# Fitting a nanobody to ribosomal protein L13

How can a binder cover greasy side chains without stranding the charges beside them? That is the problem on 50S ribosomal protein L13 from the Parcubacteria group, where leucines and tyrosines lie among glutamates, arginines and lysines on helices and loops. All structures and outcomes here are model predictions, and experiments might show something different.

Target sequence: MIKHEINAENMSMGRVASQATHYLRGKHLPSFNPRILPQVEVTISNIDKIKFTGQKYAKKVFYHYSGYHGGLKTRKLSELWEKEPKEVVRYCVYRMLPKNKSRDKIIRHLKIN

Starting nanobody: QVQLVETGGGLVQPGGSLKLSCAASGSIGFIFSMGWYRQAPGKQRELVATMFFSGRIKSEDSVKGRFTISRDNAKNTVYLQMNSLKPEDTAVYYCNARIIRRDLYEYWGQGTQVTVSS

Predicted complex (target, then binder):
């Protein structure tokens, strides 16, 4: 199992999820084969230090669900981040993985400290 | 729009076993987590065990080793196998689901009584 580490400090949620997805898929490897389950484990550290940049990222993570219901929807997403930050990061990565049979297996190679 | 139906509660003797079931129906979006909370008379509702979409499980220390949470994704159903039951486990057990569509929504079942008594 090839291991890769991502330090999330000062990175946006989207950048963290994008990098994690890239490595989890094995696309960084010269031996990459899309027909084989990637044998890459990714560990993300310092998720408490993820930077939410300006209005743009806040709108992307929290506003997409708040058009007609405003702050209540945004507030609920913030509460989930506050209570289950690791699973929120995992969800963001999961959404970026190809929607195929291996997605559930690939996400299990994601560790969050 | 989402309905949670619990089954499997009842009266058992100390040391006995029960298996709770909770099925979600309706306009189900993405299930972020499903699990179980319990509330004894005069106490606050507390987490028993929950399973996230990822398969990760979070459970109360007092039930670890005795209670096992599992799921059937095809049926949108979560199970709680309760072994080595104690009188302290007596409570109403509630199913909980956190579901994402456009927003995060939280749903609760009506509850099922579990009584552990001689």
């Amino acid at each position: 199992m090839i291991k890769h580490e991502i330090n999330a400090e000062n990175m946006s949620m989207g950048r963290v999820a994008s990098q994690a997805t890239h490595y989890l898929r094995g696309k960084h490897l010269p031996s990459f084969n899309p027909r084989i389950l990637p044998q890459v484990e990714v560990t993300i550290s310092n998720i408490d230090k993820i930077k939410f940049t300006g209005q743009k990222y806040a709108k992307k993570v929290f506003y997409h669900y708040s058009g007609y219901h405003g702050g209540l929807k945004t507030r609920k997403l913030s509460e989930l981040w506050e209570k289950e930050p690791k699973e929120v990061v995992r969800y963001c990565v999961y959404r970026m993985l190809p929607k195929n049979k291996s997605r559930d297996k690939i996400i299990r190679h994601l560790k969050i400290n | 729009q989402v309905q949670l139906v619990e089954t499997g509660g009842g009266l058992v003797q100390p040391g006995g076993s029960l298996k709770l079931s909770c099925a979600a129906s309706g306009s189900i979006g993405f299930i972020f987590s499903m699990g179980w909370y319990r509330q004894a008379p005069g106490k606050q509702r507390e987490l028993v065990a929950t399973m996230f979409f990822s398969g990760r499980i979070k459970s109360e220390d007092s039930v670890k080793g005795r209670f096992t949470i599992s799921r059937d994704n095809a049926k949108n159903t979560v199970y709680l196998q309760m072994n080595s039951l104690k009188p302290e486990d007596t409570a109403v057990y509630y199913c909980n689901a956190r579901i994402i569509r456009r927003d995060l929504y939280e749903y609760w079942g009506q509850g099922t009584q579990v009584t552990v008594s001689s």

Numbering runs sequentially along each chain, with no antibody scheme. Residues belong to the binder unless called the target's. Each design is made from, and compared with, the current lead, initially the starting nanobody.

## F32→Y and F53→L

Problem: How do F32→Y and F53→L look for binding?

Solution: Poor; predicted binding deteriorates sharply, and no reliable pose emerges. In the current lead, F32 (CDR1) rests against target L80, E87 and Y91, and F53 (CDR2) against target R90, Y91 and Y94. Either adding a hydroxyl or removing a ring could spoil that fit.

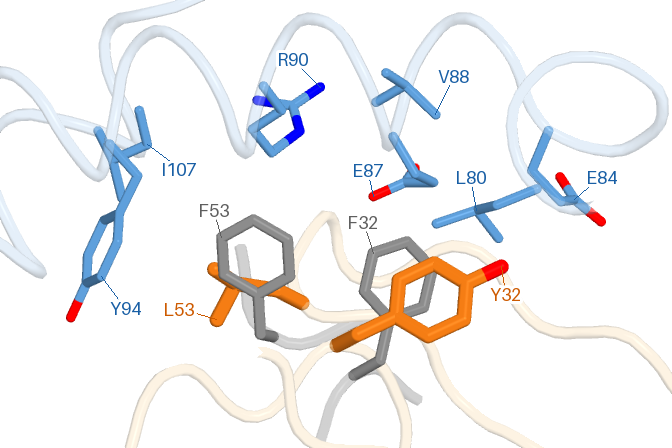
F32→Y and F53→L with target L80, E87, R90 and Y94; old side chains are gray, new ones orange and target residues blue. Each close-up shows one of several predicted models, with close polar atoms joined by dashes; only those that persist from model to model count as bonds in the text.

## I100→V and D103→Y

Problem: Is binding worse or better with I100→V and D103→Y in CDR3?

Solution: Neither; predicted binding is about the same, so the current lead stays. The smaller valine still reaches target Y91, while position 103 exchanges target Y65 for H64. Both positions appear to have some latitude.

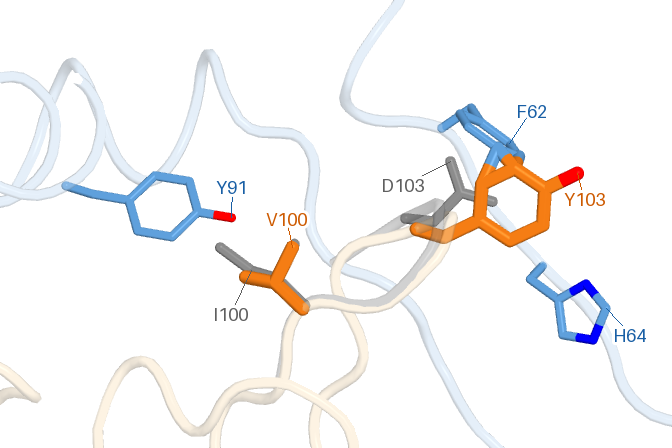
I100→V and D103→Y with target F62, H64 and Y91, the old binder overlaid on the new pose.

## R56→S and L104→P

Problem: Is a colleague right that R56→S with L104→P weakens binding?

Solution: No, predicted binding strengthens, and this becomes the current lead. R56 (CDR2) forms salt bridges with target E84 and E87 but sits near the positive target R90. Serine hydrogen-bonds to E87 without that repulsion. In the shifted pose, P104 (CDR3) keeps leucine's contacts with target K76 and L80, loses L77, and may stiffen the loop. Either mutation could supply the gain.

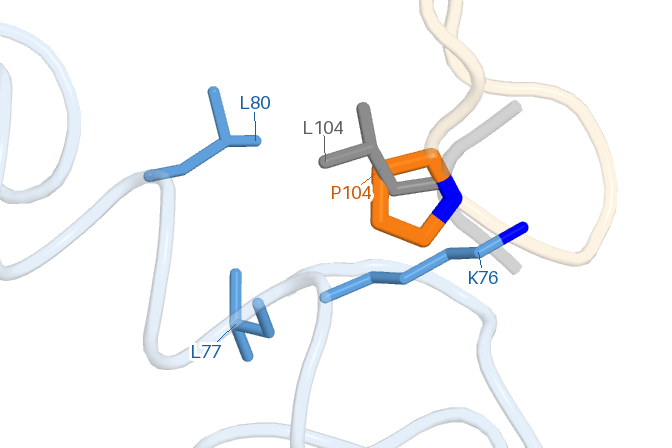
L104→P with target K76, L77 and L80.

## R102→D and P104→L

Problem: What is the outlook for R102→D with P104→L?

Solution: Unfavorable; modelled binding declines. R102 (CDR3) only grazes target G67, and aspartate finds no lasting partner. Leucine meets target K76 and L80 just as proline does. The pose moves, but the contacts do not explain the loss.

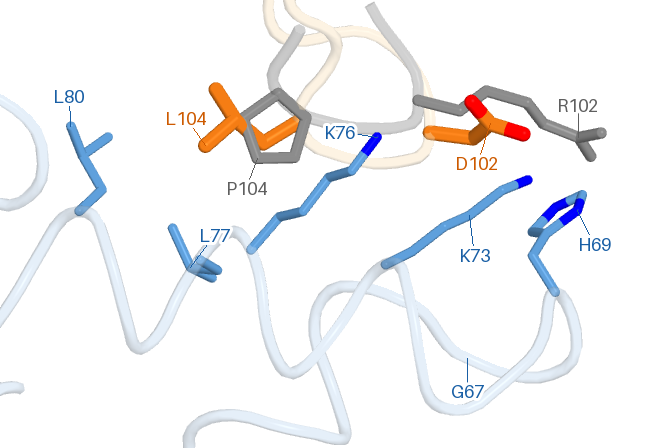
R102→D and P104→L with target G67, K76, L77 and L80.

## F52→Y and R102→E

Problem: Do F52→Y and R102→E help or hurt?

Solution: They hurt predicted binding. Y52 (CDR2) keeps phenylalanine's contacts with target E84 and E87 and adds a hydrogen bond to E84, while E102 loses the faint touch on target G67. The pose shifts. An acid at 102 again accompanies a loss, though the tyrosine may share responsibility.

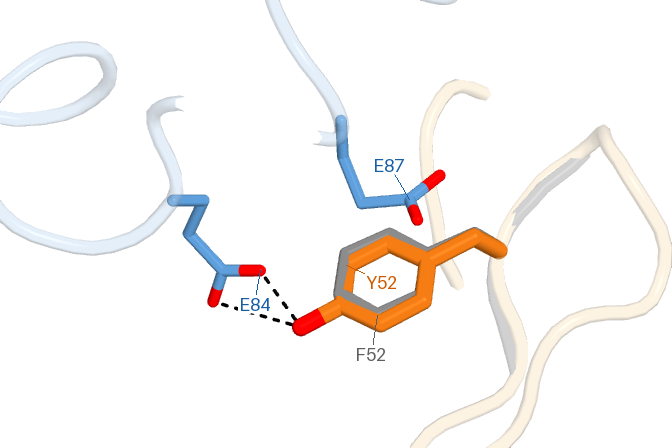
F52→Y with target E84 and E87, the old binder overlaid on the new pose.

## F53→Y and S54→A

Problem: Is it true that F53→Y with S54→A binds more poorly?

Solution: Yes, far more poorly by prediction, with no dependable pose. S54 (CDR2) hydrogen-bonds to target E87 and touches R90; alanine lacks the hydroxyl for that bond. Tyrosine adds a polar tip to the ring lying against target R90, Y91 and Y94. Either change might be costly.

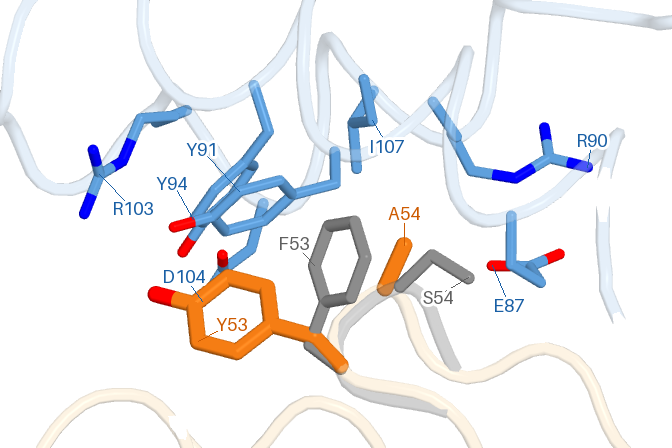
F53→Y and S54→A overlaid on the earlier pose, with target E87, R90, Y91 and Y94.

## F32→Q and S54→R

Problem: How does binding fare with F32→Q and S54→R?

Solution: Badly; it is predicted to fall steeply, and the binder cannot be placed with confidence. Glutamine replaces the ring covering target L80, E87, V88 and Y91 with a polar amide. Arginine puts bulk and positive charge where serine adjoins target R90. Both are plausible mismatches.

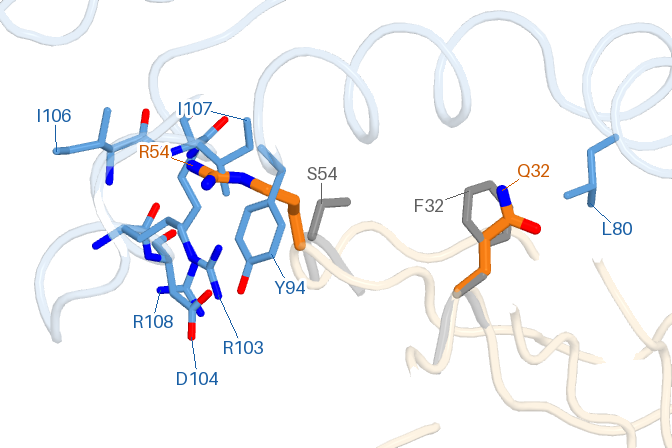
F32→Q and S54→R overlaid on the earlier pose, with target L80, Y94, I107 and R108.

## S33→N and R98→T

Problem: Is binding worse or better with S33→N and R98→T?

Solution: Better, as modelled, and this becomes the current lead. R98 (CDR3) sits near the like charge of target K83, whereas the neutral threonine nestles against target R75 and hydrogen-bonds to it. Position 33 (CDR1) goes from no stable contact to brushing R75. As the pose shifts, F32 and F53 leave target Y91 and gain target E84 and I107 respectively, and the S54 backbone bonds to target E87. Relieved repulsion probably contributes, though neither mutation is tested alone.

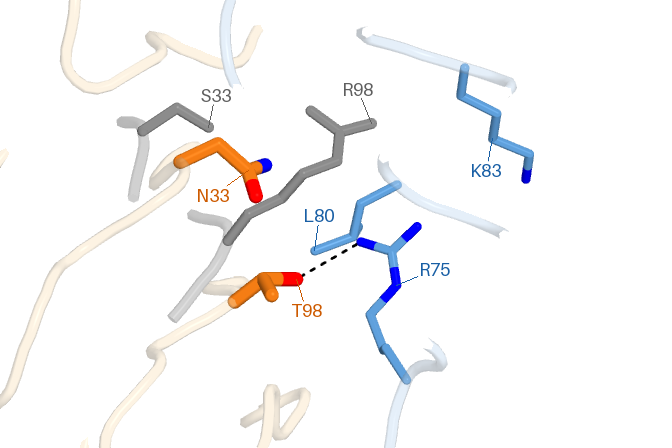
S33→N and R98→T with target R75, L80 and K83.

## S54→Y and R102→I

Problem: A colleague expects weaker binding from S54→Y with R102→I. Does the prediction agree?

Solution: Yes, and the loss is large. Y54 hydrogen-bonds to target E87, R90 and R108, but the pose shifts, parting F53 from target I107 and loosening T98 against target R75. I102 loses the contact R102 now makes with target Y65. The large ring may gain its bonds at the expense of the overall fit.

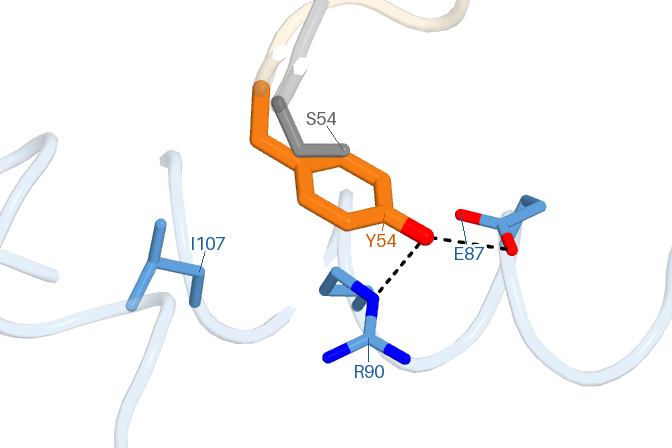
S54→Y with target E87, R90 and I107, the old binder overlaid on the new pose.

## R102→S and P104→L

Problem: How do R102→S and P104→L look?

Solution: Poor; computed binding weakens. The short serine scarcely reaches target Y65. Leucine retains contact with target R75, L77 and L80 but loses proline's backbone hydrogen bond with R75. F32 and F53 slip back toward target Y91, suggesting that CDR3 helps position the other loops.

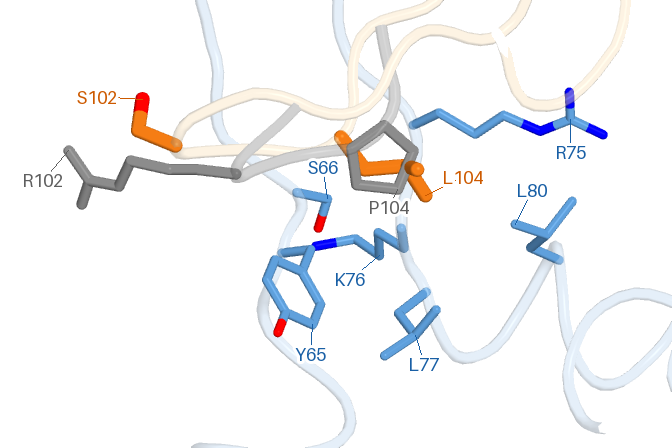
R102→S and P104→L with target Y65, R75, L77 and L80.

## R101→P and Y105→F

Problem: Does binding rise or fall with R101→P and Y105→F in CDR3?

Solution: It is predicted to fall. Y105 lies along target L72, K73 and T74, but phenylalanine meets K76 instead. Position 101 trades a glancing contact with target Y91 for one with K73, and the pose again shifts. The missing hydroxyl or proline's backbone constraint may rearrange the loop.

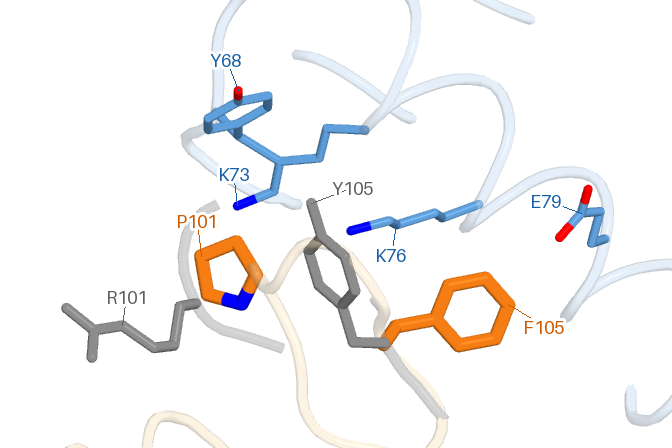
R101→P and Y105→F with target Y68, K73 and K76, the old binder overlaid on the new pose.

## T98→R and E106→D

Problem: Is it true that T98→R with E106→D binds less well?

Solution: Yes, according to the prediction. R98 touches target L80 but replaces threonine's hydrogen bond to target R75 with a like-charge encounter. D106 (CDR3) gains a salt bridge to R75 yet loses glutamate's backbone bond with target K73. The result fits the idea that positive charge is unwelcome at 98.

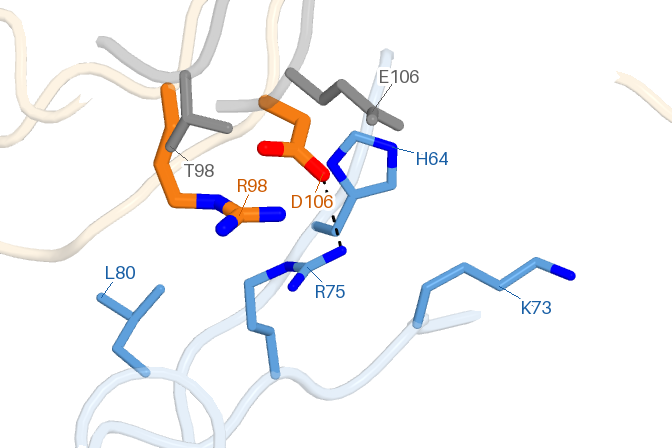
T98→R and E106→D with target K73, R75 and L80.

## S56→R and P104→L

Problem: What are the prospects for S56→R with P104→L?

Solution: Poor; expected binding drops. S56, now only skimming target E87, gives way to an arginine forming salt bridges with target E84 and E87. Leucine keeps proline's contacts and adds target K76. However, S54 loses its backbone bond to E87, which may outweigh those additions.

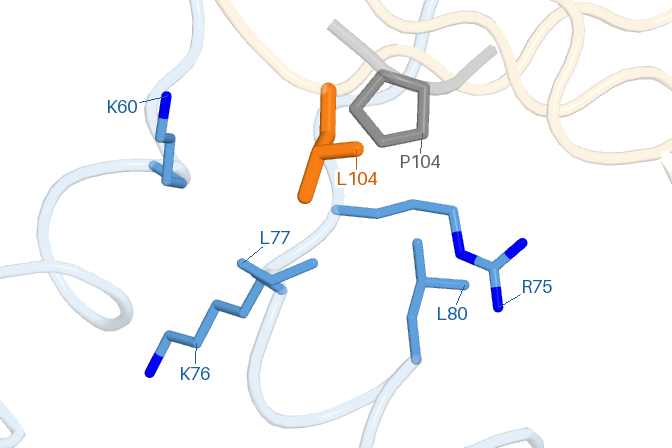
P104→L with target R75, K76, L77 and L80.

## N33→P and R102→K

Problem: Is binding worse or better with N33→P and R102→K?

Solution: Much worse in the prediction, with no credible pose. N33 has only a slight contact with target R75, but proline could distort the backbone beside F32. Lysine keeps the charge of R102 while lacking the flat guanidinium group suited to target Y65. Their effects cannot be separated.

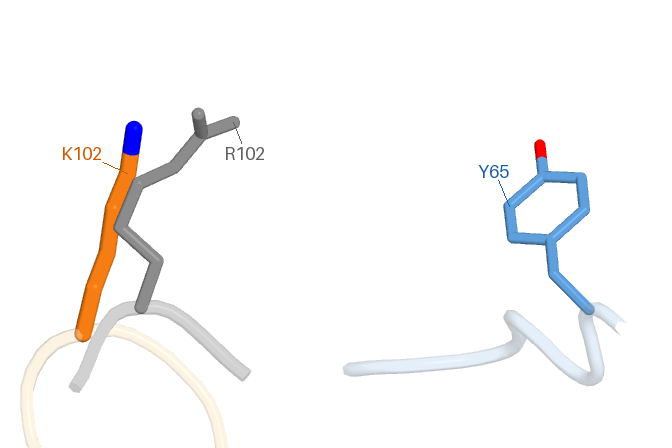
R102→K with target Y65.

## R101→D and D103→R

Problem: Would a colleague be right to expect poorer binding from R101→D with D103→R?

Solution: No, predicted binding improves, and this becomes the current lead. Position 101 gives up its marginal contact with target Y91, while 103 moves from target Y65 to H69. Rearranging the charges may suit this lysine- and arginine-rich region, but no new salt bridge appears, and the contacts leave the gain largely unexplained.

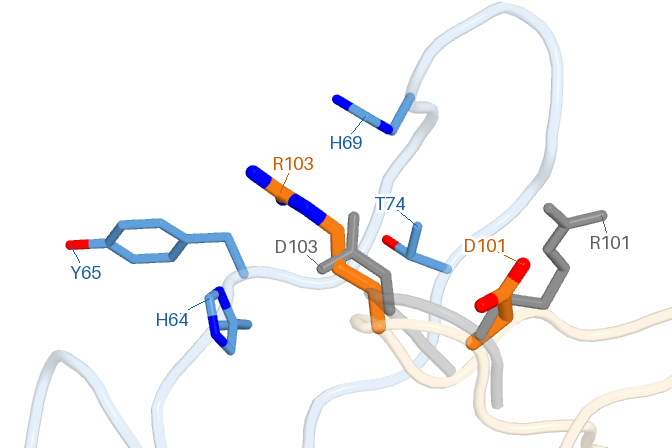
R101→D and D103→R with target H64, Y65, H69 and T74.

## F32→I and Y105→W

Problem: How do F32→I and Y105→W look for binding?

Solution: Very poor; predicted binding deteriorates greatly. Isoleucine keeps only target E87, losing the ring's contacts with L80, E84 and V88. Tryptophan still covers target L72 and T74 but loses tyrosine's hydrogen bond to H69. F53 also leaves target Y94. Hydrophobicity alone seems insufficient without the matching shape.

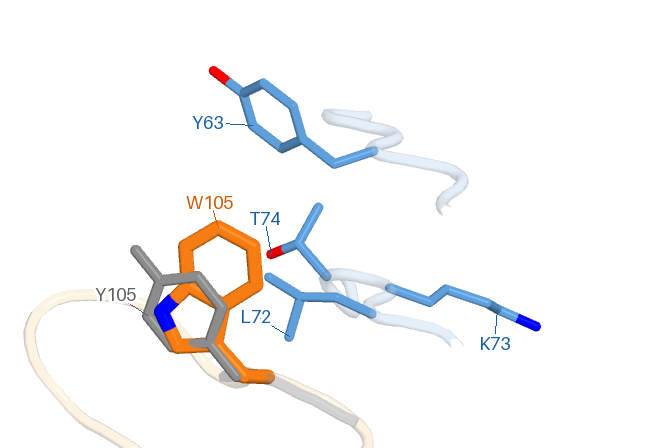
Y105→W with target Y63, L72, K73 and T74, the old binder overlaid on the new pose.

## What this target wants

The best design carries S33→N, R56→S, R98→T, R101→D, D103→R and L104→P. It is predicted to bind far better than the starting nanobody, with a confidently modelled interface.

Final sequence: QVQLVETGGGLVQPGGSLKLSCAASGSIGFIFNMGWYRQAPGKQRELVATMFFSGSIKSEDSVKGRFTISRDNAKNTVYLQMNSLKPEDTAVYYCNATIIDRRPYEYWGQGTQVTVSS

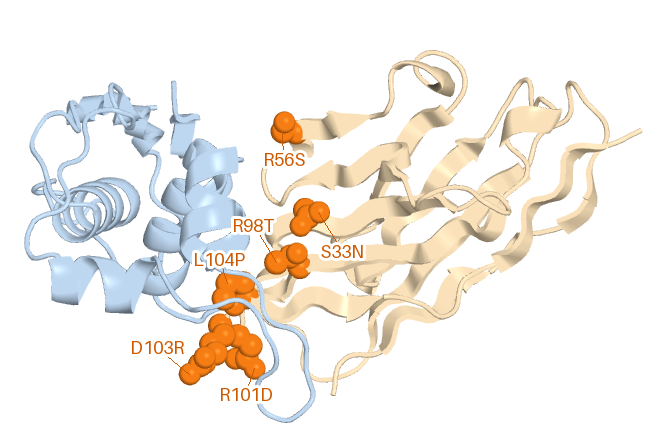
The final complex, with the target pale blue, the binder pale orange and side chains that differ from the start as orange spheres.

Because mutations come in pairs, preferences at single positions are inferences. On the target's helices, the predictions favor phenylalanines: F32 over target L80 and V88, and F53 against target R90, Y94 and I107. F30 and I100 cover target Y91, while F52 and K58 engage target E84. Beside target E87 and R90, small polar serines are favored at 54 and 56.

Along the target's loop, the predictions favor neutral T98 and rigid P104 at target R75, and Y105 and R103 at target H69, with the E106 backbone bonding to target K73. R102 is worth keeping, since every design replacing it fares worse.

The predictions argue against replacing F32 or F53, bulk at 54, proline at 33, and arginine at 56 or 98 near the target's positive charges. An extra hydrogen bond or salt bridge is no guarantee of improvement when other contacts are lost to make it.